Designing a minibinder against a bacterial calcium-binding protein

This site on a bacterial calcium-binding protein poses a mixed chemical problem. An exposed strand edge offers backbone hydrogen bonds, while hydrophobic side chains lie among glutamates and lysines. A binder has to cover the greasy surface without leaving polar groups cut off from both water and partners.

The target sequence: MGWYYYLEDNLAFPCKAKCTAKRSISPLKVGEIVEVTGMAPEEECMHEMFVEIQWKKQKLAVPLSQLKGISVTDETKQAIEDWHYWVSMGYQF

The starting binder, 69 residues long: SRIYELIARFRADEAREVAREIIRELVGEPRSVTVERIERDGRGRIYITLEVVDEDGDPWRVIQIVEPN

Here is the predicted structure of the unmutated complex.
């Protein structure tokens, strides 16, 4: 799928991110800061993009849509913003 | 890890219990934690999806990634 490989190519890991929204498939609360360590496997991204995070000594998969990059490269910032825009338009892939 | 080893040795009930206890510690005394799904990815890691009903009664899920080391 095009979005998965675009994000994989343009997200620089590891990076710090802040949770900006609650999601029912994530324990993160708004304001929490996490380290993002990679994309989840493509098979886990069939309906939306997940990233892998290190959180409280555990590795979790959480939706990319709930995260905003902190002090990331311009490339990573743009890629995350592109995904947020796509989700905001109500598109699915 | 302990969960990975238990699953590899076909001790799935014990693996589920360890996963539940880890999540209880992470999220702080939920009303319940239930293992919904265990999957392997193409690189041999294990993805565990757990449903949590928090102390306020709100349900949500956690996807825990379990590695061999």
């Amino acid at each position: 799928m095009g979005w998965y490989y675009y994000l994989e190519d343009n997200l620089a890991f590891p990076c710090k991110a802040k949770c900006t929204a609650k999601r029912s498939i994530s324990p993160l609360k708004v304001g929490e800061i996490v380290e993002v360590t990679g994309m989840a496997p493509e098979e886990e991204c069939m309906h939306e993009m997940f990233v892998e995070i290190q959180w409280k000594k555990q590795k979790l998969a959480v939706p990319l849509s709930q995260l905003k990059g902190i002090s990331v490269t311009d490339e990573t910032k743009q890629a995350i913003e592109d995904w947020h825009y796509w989700v905001s338009m109500g598109y699915q892939f | 890890s302990r969960i990975y080893e238990l699953i590899a040795r076909f001790r799935a009930d014990e693996a589920r219990e360890v996963a539940r206890e880890i999540i209880r510690e992470l999220v702080g005394e939920p009303r319940s934690v239930t293992v919904e799904r265990i999957e392997r990815d193409g690189r041999g890691r294990i993805y565990i999806t757990l449903e949590v009903v928090d102390e306020d009664g709100d349900p949500w899920r956690v996807i825990q990634i379990v590695e061999p080391n």

The binder's third strand pairs with the target backbone at K59 and A61, and at loop residues S24 and S26. Its second strand faces target P41, E44 and E52, and its second helix rests against target W55, K56 and Q58. All structures here are computer models, and all binding effects are predicted from them rather than measured. Each step mutates the incumbent, meaning the best binder so far.

1. Is D41W+I65L predicted to strengthen or weaken binding? Neither; predicted binding stays about the same. Binder W41 keeps the aspartate's contact with target P41 and adds a hydrogen bond to E44. On the third strand, binder L65 retains the backbone bond to target K59 but loses contact with L60 and A61. Gains and losses may cancel, and the starting design remains the incumbent.

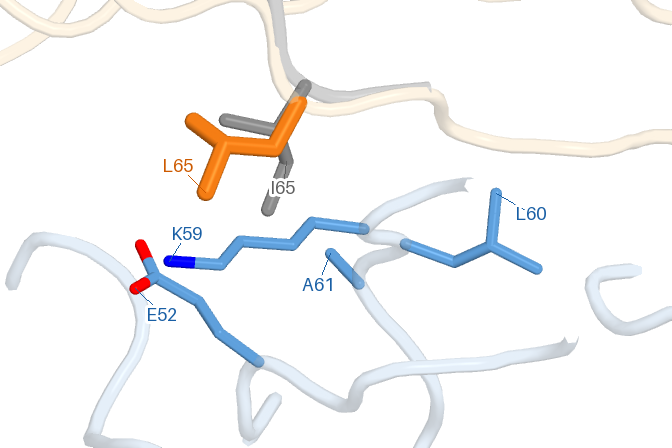
I65L beside target E52, K59, L60 and A61, with the old side chain gray, the new one orange and target residues blue. The close-ups each come from a single predicted structure, whose polar contacts are dashed; the text follows the consensus of the predictions, so the two can differ.

2. Might Q64W+E67Y be expected to bind more poorly? No; modelled binding is similar. Like the glutamine before it, binder W64 hydrogen-bonds to target Q58 and lies against L60. At binder loop position 67, a salt bridge to target K59 gives way to a hydrogen bond with E52 and contact with both residues. The exchange appears even, and neither mutation is kept.

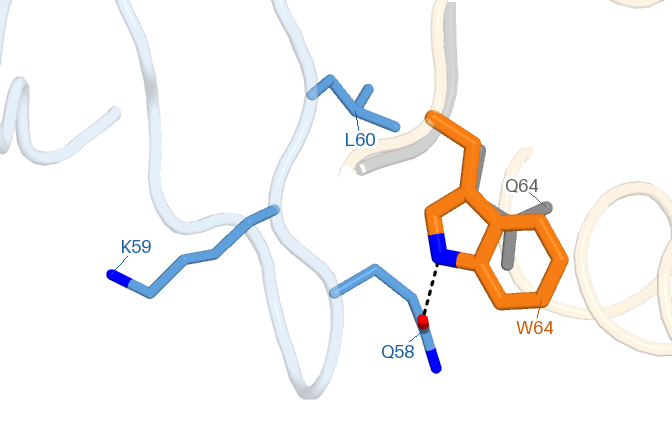
Q64W beside target Q58, K59 and L60.

3. How should Y47F rank against the incumbent? Above it in predicted binding. The ring on the binder's second strand still rests on target P41 and E44, but removing the hydroxyl removes its hydrogen bond to target E52. Possibly that bond does not repay the cost of taking polar groups out of water. Y47F is carried forward.

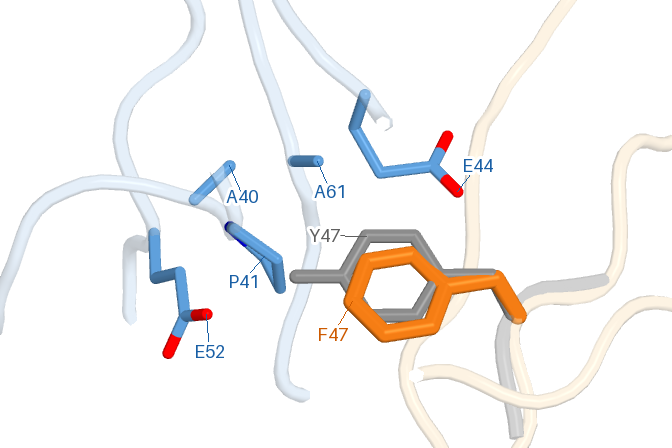
Y47F among target A40, P41, E44, E52 and A61.

4. Is W60V likely to hurt the interaction? Yes, predicted binding falls sharply. The tryptophan on the binder's third strand covers target S24 and P27, whereas valine only grazes that loop. The second helix also changes partners: binder L26 leaves target K56 and Q58, while binder I22 and E25 reach target W55. Either change could contribute in this sequence, and the incumbent stays.

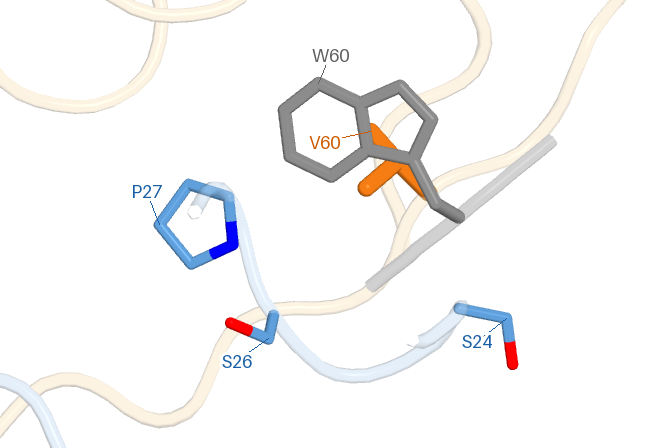
W60V beside target S24, S26 and P27.

5. What is the verdict on E39R+W60V? It is predicted to be neutral. On the binder's first strand, arginine replaces a like-charge encounter with target E44 by a salt bridge, and also touches E43. Binder V60 again makes little contact, and the helix contacts shift much as before. Comparison with step 4 suggests that the new charge pairing offsets the valine's cost, but the pair is not kept.

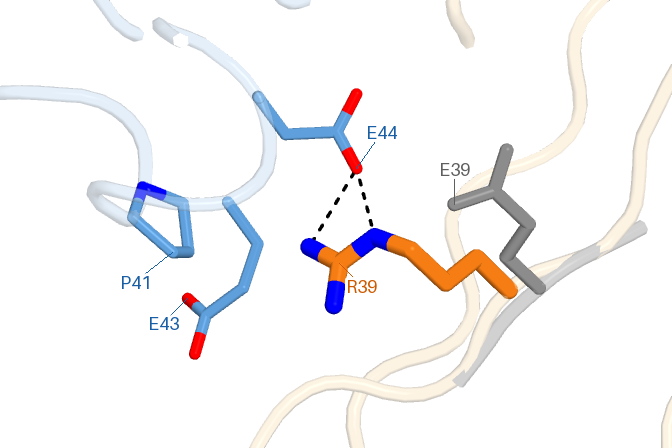
E39R beside target P41, E43 and E44.

6. Would G42K+R61H bind better or worse than the incumbent? Worse; predicted binding drops. Binder loop position 42 goes from brushing target E43 to forming a salt bridge with it. Binder H61 preserves the arginine's backbone bonds to target S24 and S26 and its contact with I25, but binder Q64 loses its hydrogen bond to target Q58. Neither mutation can be blamed alone, and both are dropped.

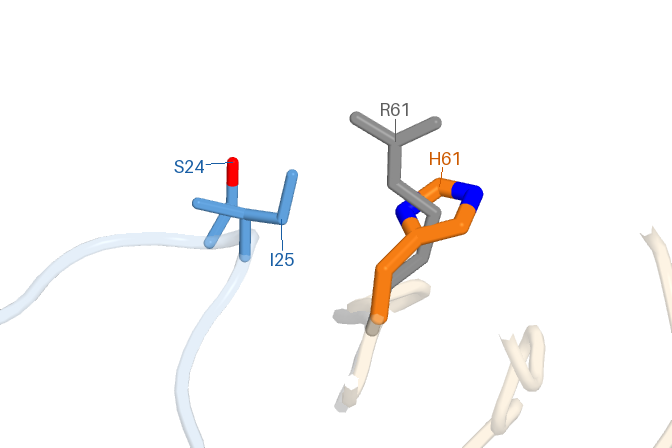
R61H beside target S24 and I25.

7. Is D41L predicted to strengthen or weaken binding? Neither; the prediction hardly moves. Leucine on the binder's first strand extends its reach from target P41 to E43 and E44. A hydrocarbon may gain little by lying against charged glutamates, and the incumbent keeps its aspartate.

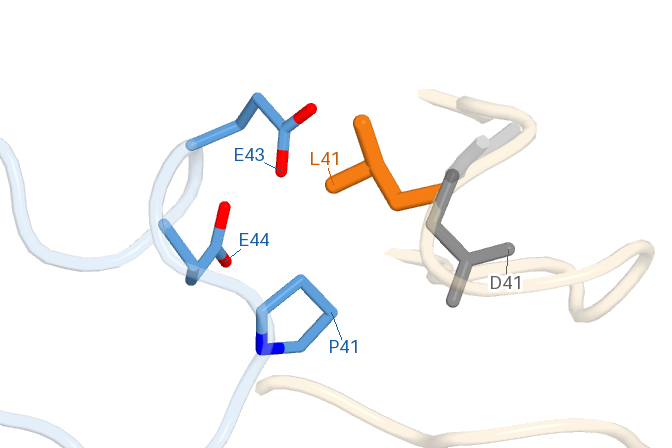
D41L beside target P41, E43 and E44.

8. Might R61E be expected to bind more poorly? Yes, much poorer binding is expected. Binder R61 lies against target I25 and pairs through its backbone with S24 and S26. The glutamate variant cannot be placed reliably, so its contacts are unknown. A negative charge here may be unwelcome to a target already rich in acidic residues. The mutation is discarded.

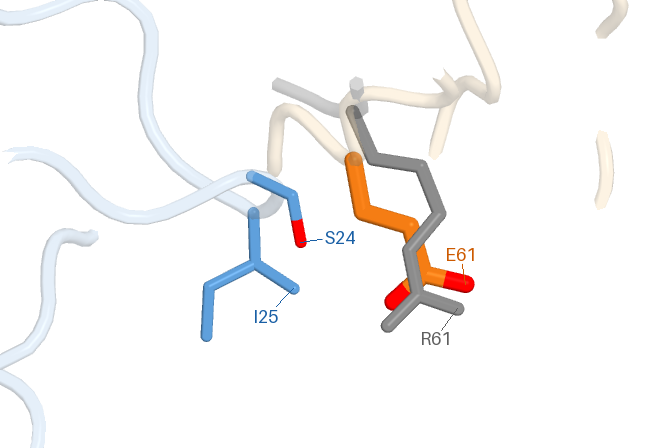
R61E with target S24 and I25.

9. How should I63K+E67H rank against the incumbent? Far below it in predicted binding. Binder I63 sits against target I25, F50 and A61, and binder E67 forms a salt bridge with target K59. The variant has no dependable bound arrangement. Burying lysine in a hydrophobic patch is a plausible cause, although removing the glutamate may matter too. Neither mutation is kept.

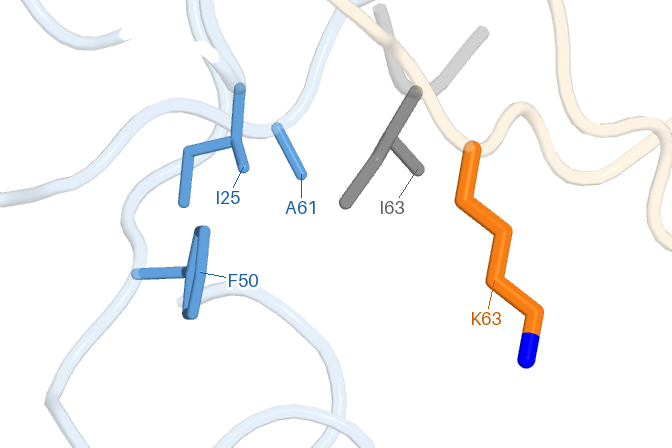
I63K with target I25, F50 and A61.

10. Is E25D+R61Y likely to hurt the interaction? No, it is predicted to help. Binder helix position 25 has no lasting target contact before or after. Binder Y61 keeps the backbone bonds to target S24 and S26 and the contact with I25, while binder W60 now also meets target S26. An aromatic ring may suit the nonpolar I25 side chain, but the two mutations are not tested separately. Both enter the incumbent.

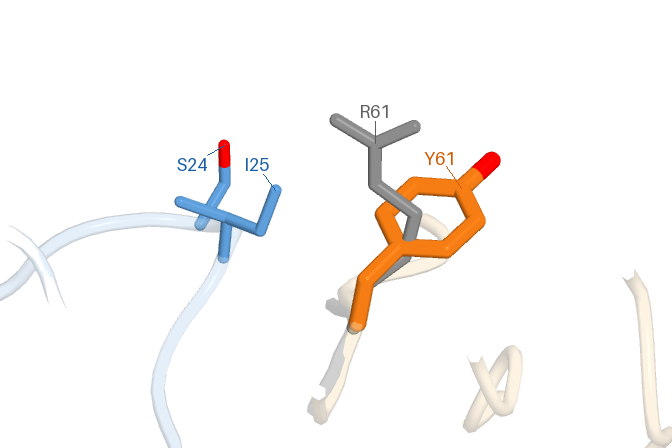
R61Y beside target S24 and I25.

11. What is the verdict on L26R+Y61I? It is predicted to be strongly detrimental. Binder helix position 26 leaves target K56 and Q58 for P27 and K29, still touching W55. The arginine gains a salt bridge to target E32 but approaches the positive K29. Binder I61 holds the backbone pairing, while binder W60 loses target S24 and S26. The rearrangement may cost more than the new bonds return, and the pair is dropped.

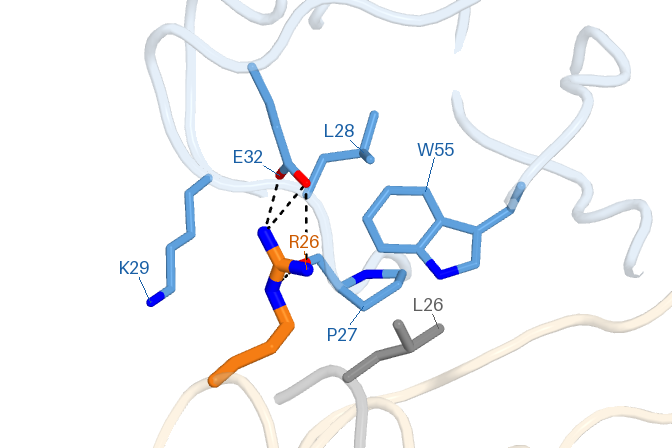
L26R near target P27, K29, E32 and W55, with the old binder laid onto the new pose.

12. Would I63L bind better or worse than the incumbent? Much worse, by prediction. Binder I63 meets target I25, F50 and A61 at the middle of the paired strand, and with leucine the model finds no convincing placement. Both side chains are hydrophobic and equal in size, so isoleucine's shape, or the strand preference that comes with its beta branch, probably matters. I63 stays.

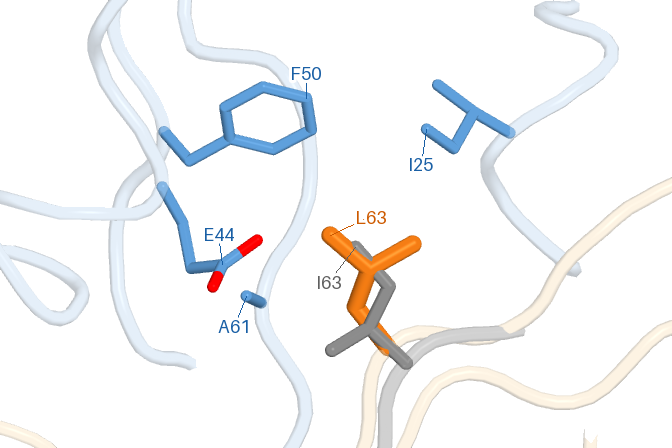
I63L with target I25, E44, F50 and A61.

13. Is E39R+E67P predicted to strengthen or weaken binding? It is predicted to weaken it greatly. The pair removes binder E39 from beside target E44 and takes away binder E67's salt bridge to target K59, but the new contacts are too uncertain to read. Since E39R appears helpful in step 5, suspicion falls on proline, which also restricts the backbone just past the third strand. The incumbent stands.

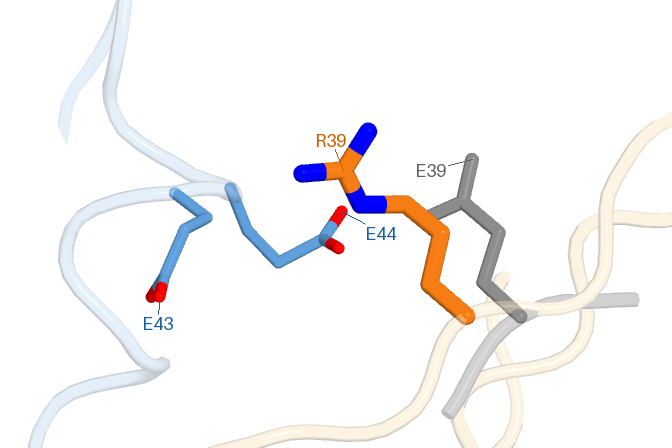
E39R with target E43 and E44.

14. Might L26I+I65L be expected to bind more poorly? Yes, a large loss is expected. Binder L26 normally fits against target W55, K56 and Q58, and binder I65 against target E52, K59, L60 and A61. No trustworthy complex emerges for the variant. I65L is tolerated alongside D41W in step 1, so the trouble may be beta branching in the helix, or the two shape changes together. Neither is kept.

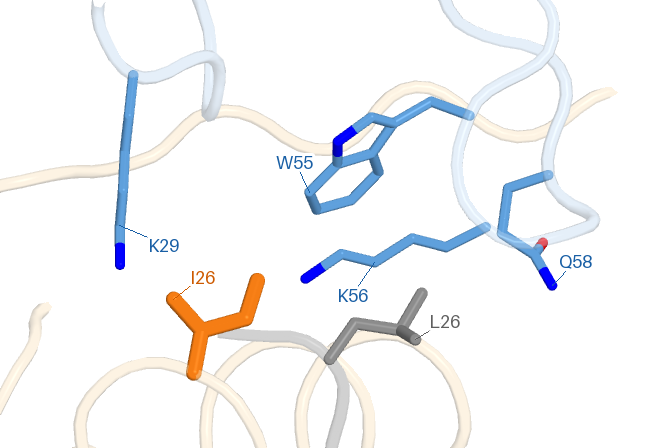
L26I near target K29, W55, K56 and Q58, with the variant laid onto the earlier design's pose.

15. How should W60V+Q64L rank against the incumbent? Above it in predicted binding. Binder V60 only skims target S24, S26 and P27, which the tryptophan covers. Binder L64 gives up the glutamine's hydrogen bond to target Q58 but stays against L60, and binder V27 gains contact with target W55. Leucine may suit this hydrophobic neighbourhood. Still, the contacts do not fully explain the contrast with step 4, and the incumbent has changed since then. Both mutations are carried forward.

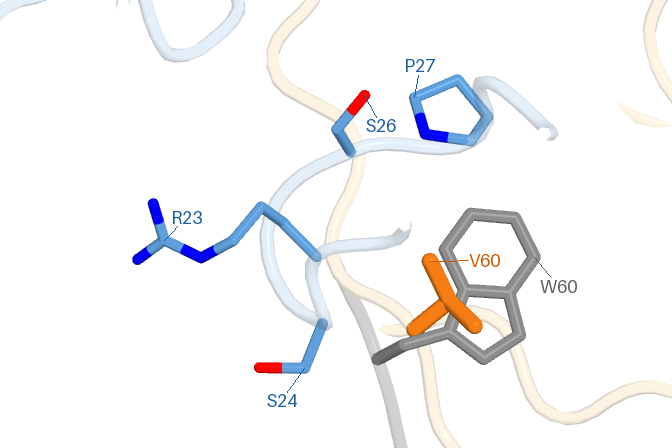
W60V beside target R23, S24, S26 and P27.

16. Is E5A+G42K likely to hurt the interaction? No, it is predicted to stay about the same. Position 5 on the binder's first helix does not consistently reach the target with either side chain. Binder K42, like the glycine, only brushes target E43, without the salt bridge seen in step 6. Little changes at the interface, and the incumbent stays.

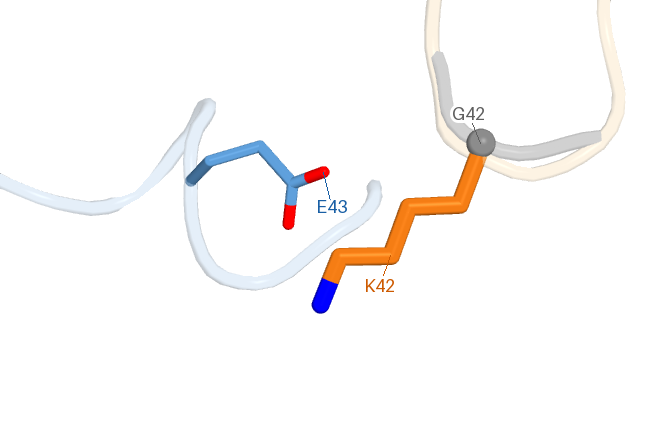
G42K beside target E43.

17. What is the verdict on V18A+Y61Q? The predicted effect is neutral. Binder helix position 18 has no stable target partner either way. Binder Q61 keeps the tyrosine's backbone bonds to target S24 and S26 and its contact with I25, which suggests that a ring is not essential here. The pair is not adopted.

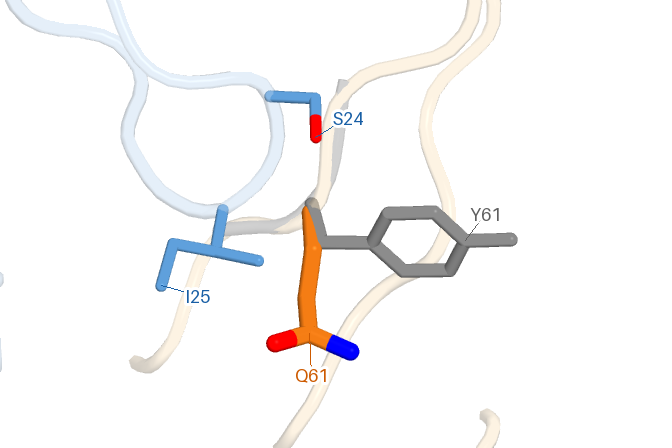
Y61Q beside target S24 and I25.

The best design overall comes from step 15 and carries E25D+Y47F+W60V+R61Y+Q64L. It is predicted to bind far better than the start, and its interface is modelled with confidence.

Its sequence: SRIYELIARFRADEAREVAREIIRDLVGEPRSVTVERIERDGRGRIFITLEVVDEDGDPVYVILIVEPN

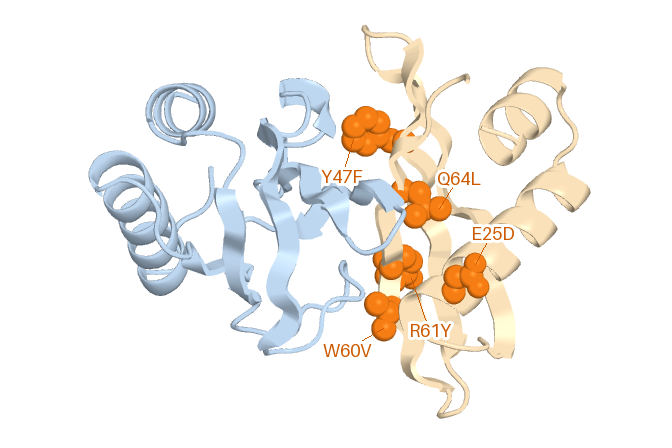
The whole final complex, with the target pale blue, the binder pale orange and the side chains that differ from the start as orange spheres.

The predictions favor a binder whose third strand pairs with the target backbone: position 61 with target S24 and S26, 63 with target A61, and 65 with target K59. Binder position 63 wants isoleucine against target F50, and even leucine fares badly. Isoleucine at 65 reaches more of the target strand than leucine does. At 61, tyrosine or glutamine serves, while glutamate is strongly disfavored.

Around that strand, the predictions favor nonpolar binder side chains: F47 against target P41 and E44, L64 against target L60, and L26 against target W55, K56 and Q58. Valine at binder position 60 depends on context, costly alone but part of an improvement with L64. Extra contacts with target E43 and E44 bring no consistent gain. The combinations to avoid are those tried with lysine at 63, proline at 67 or a replacement for L26, although none of those mutations is tested alone.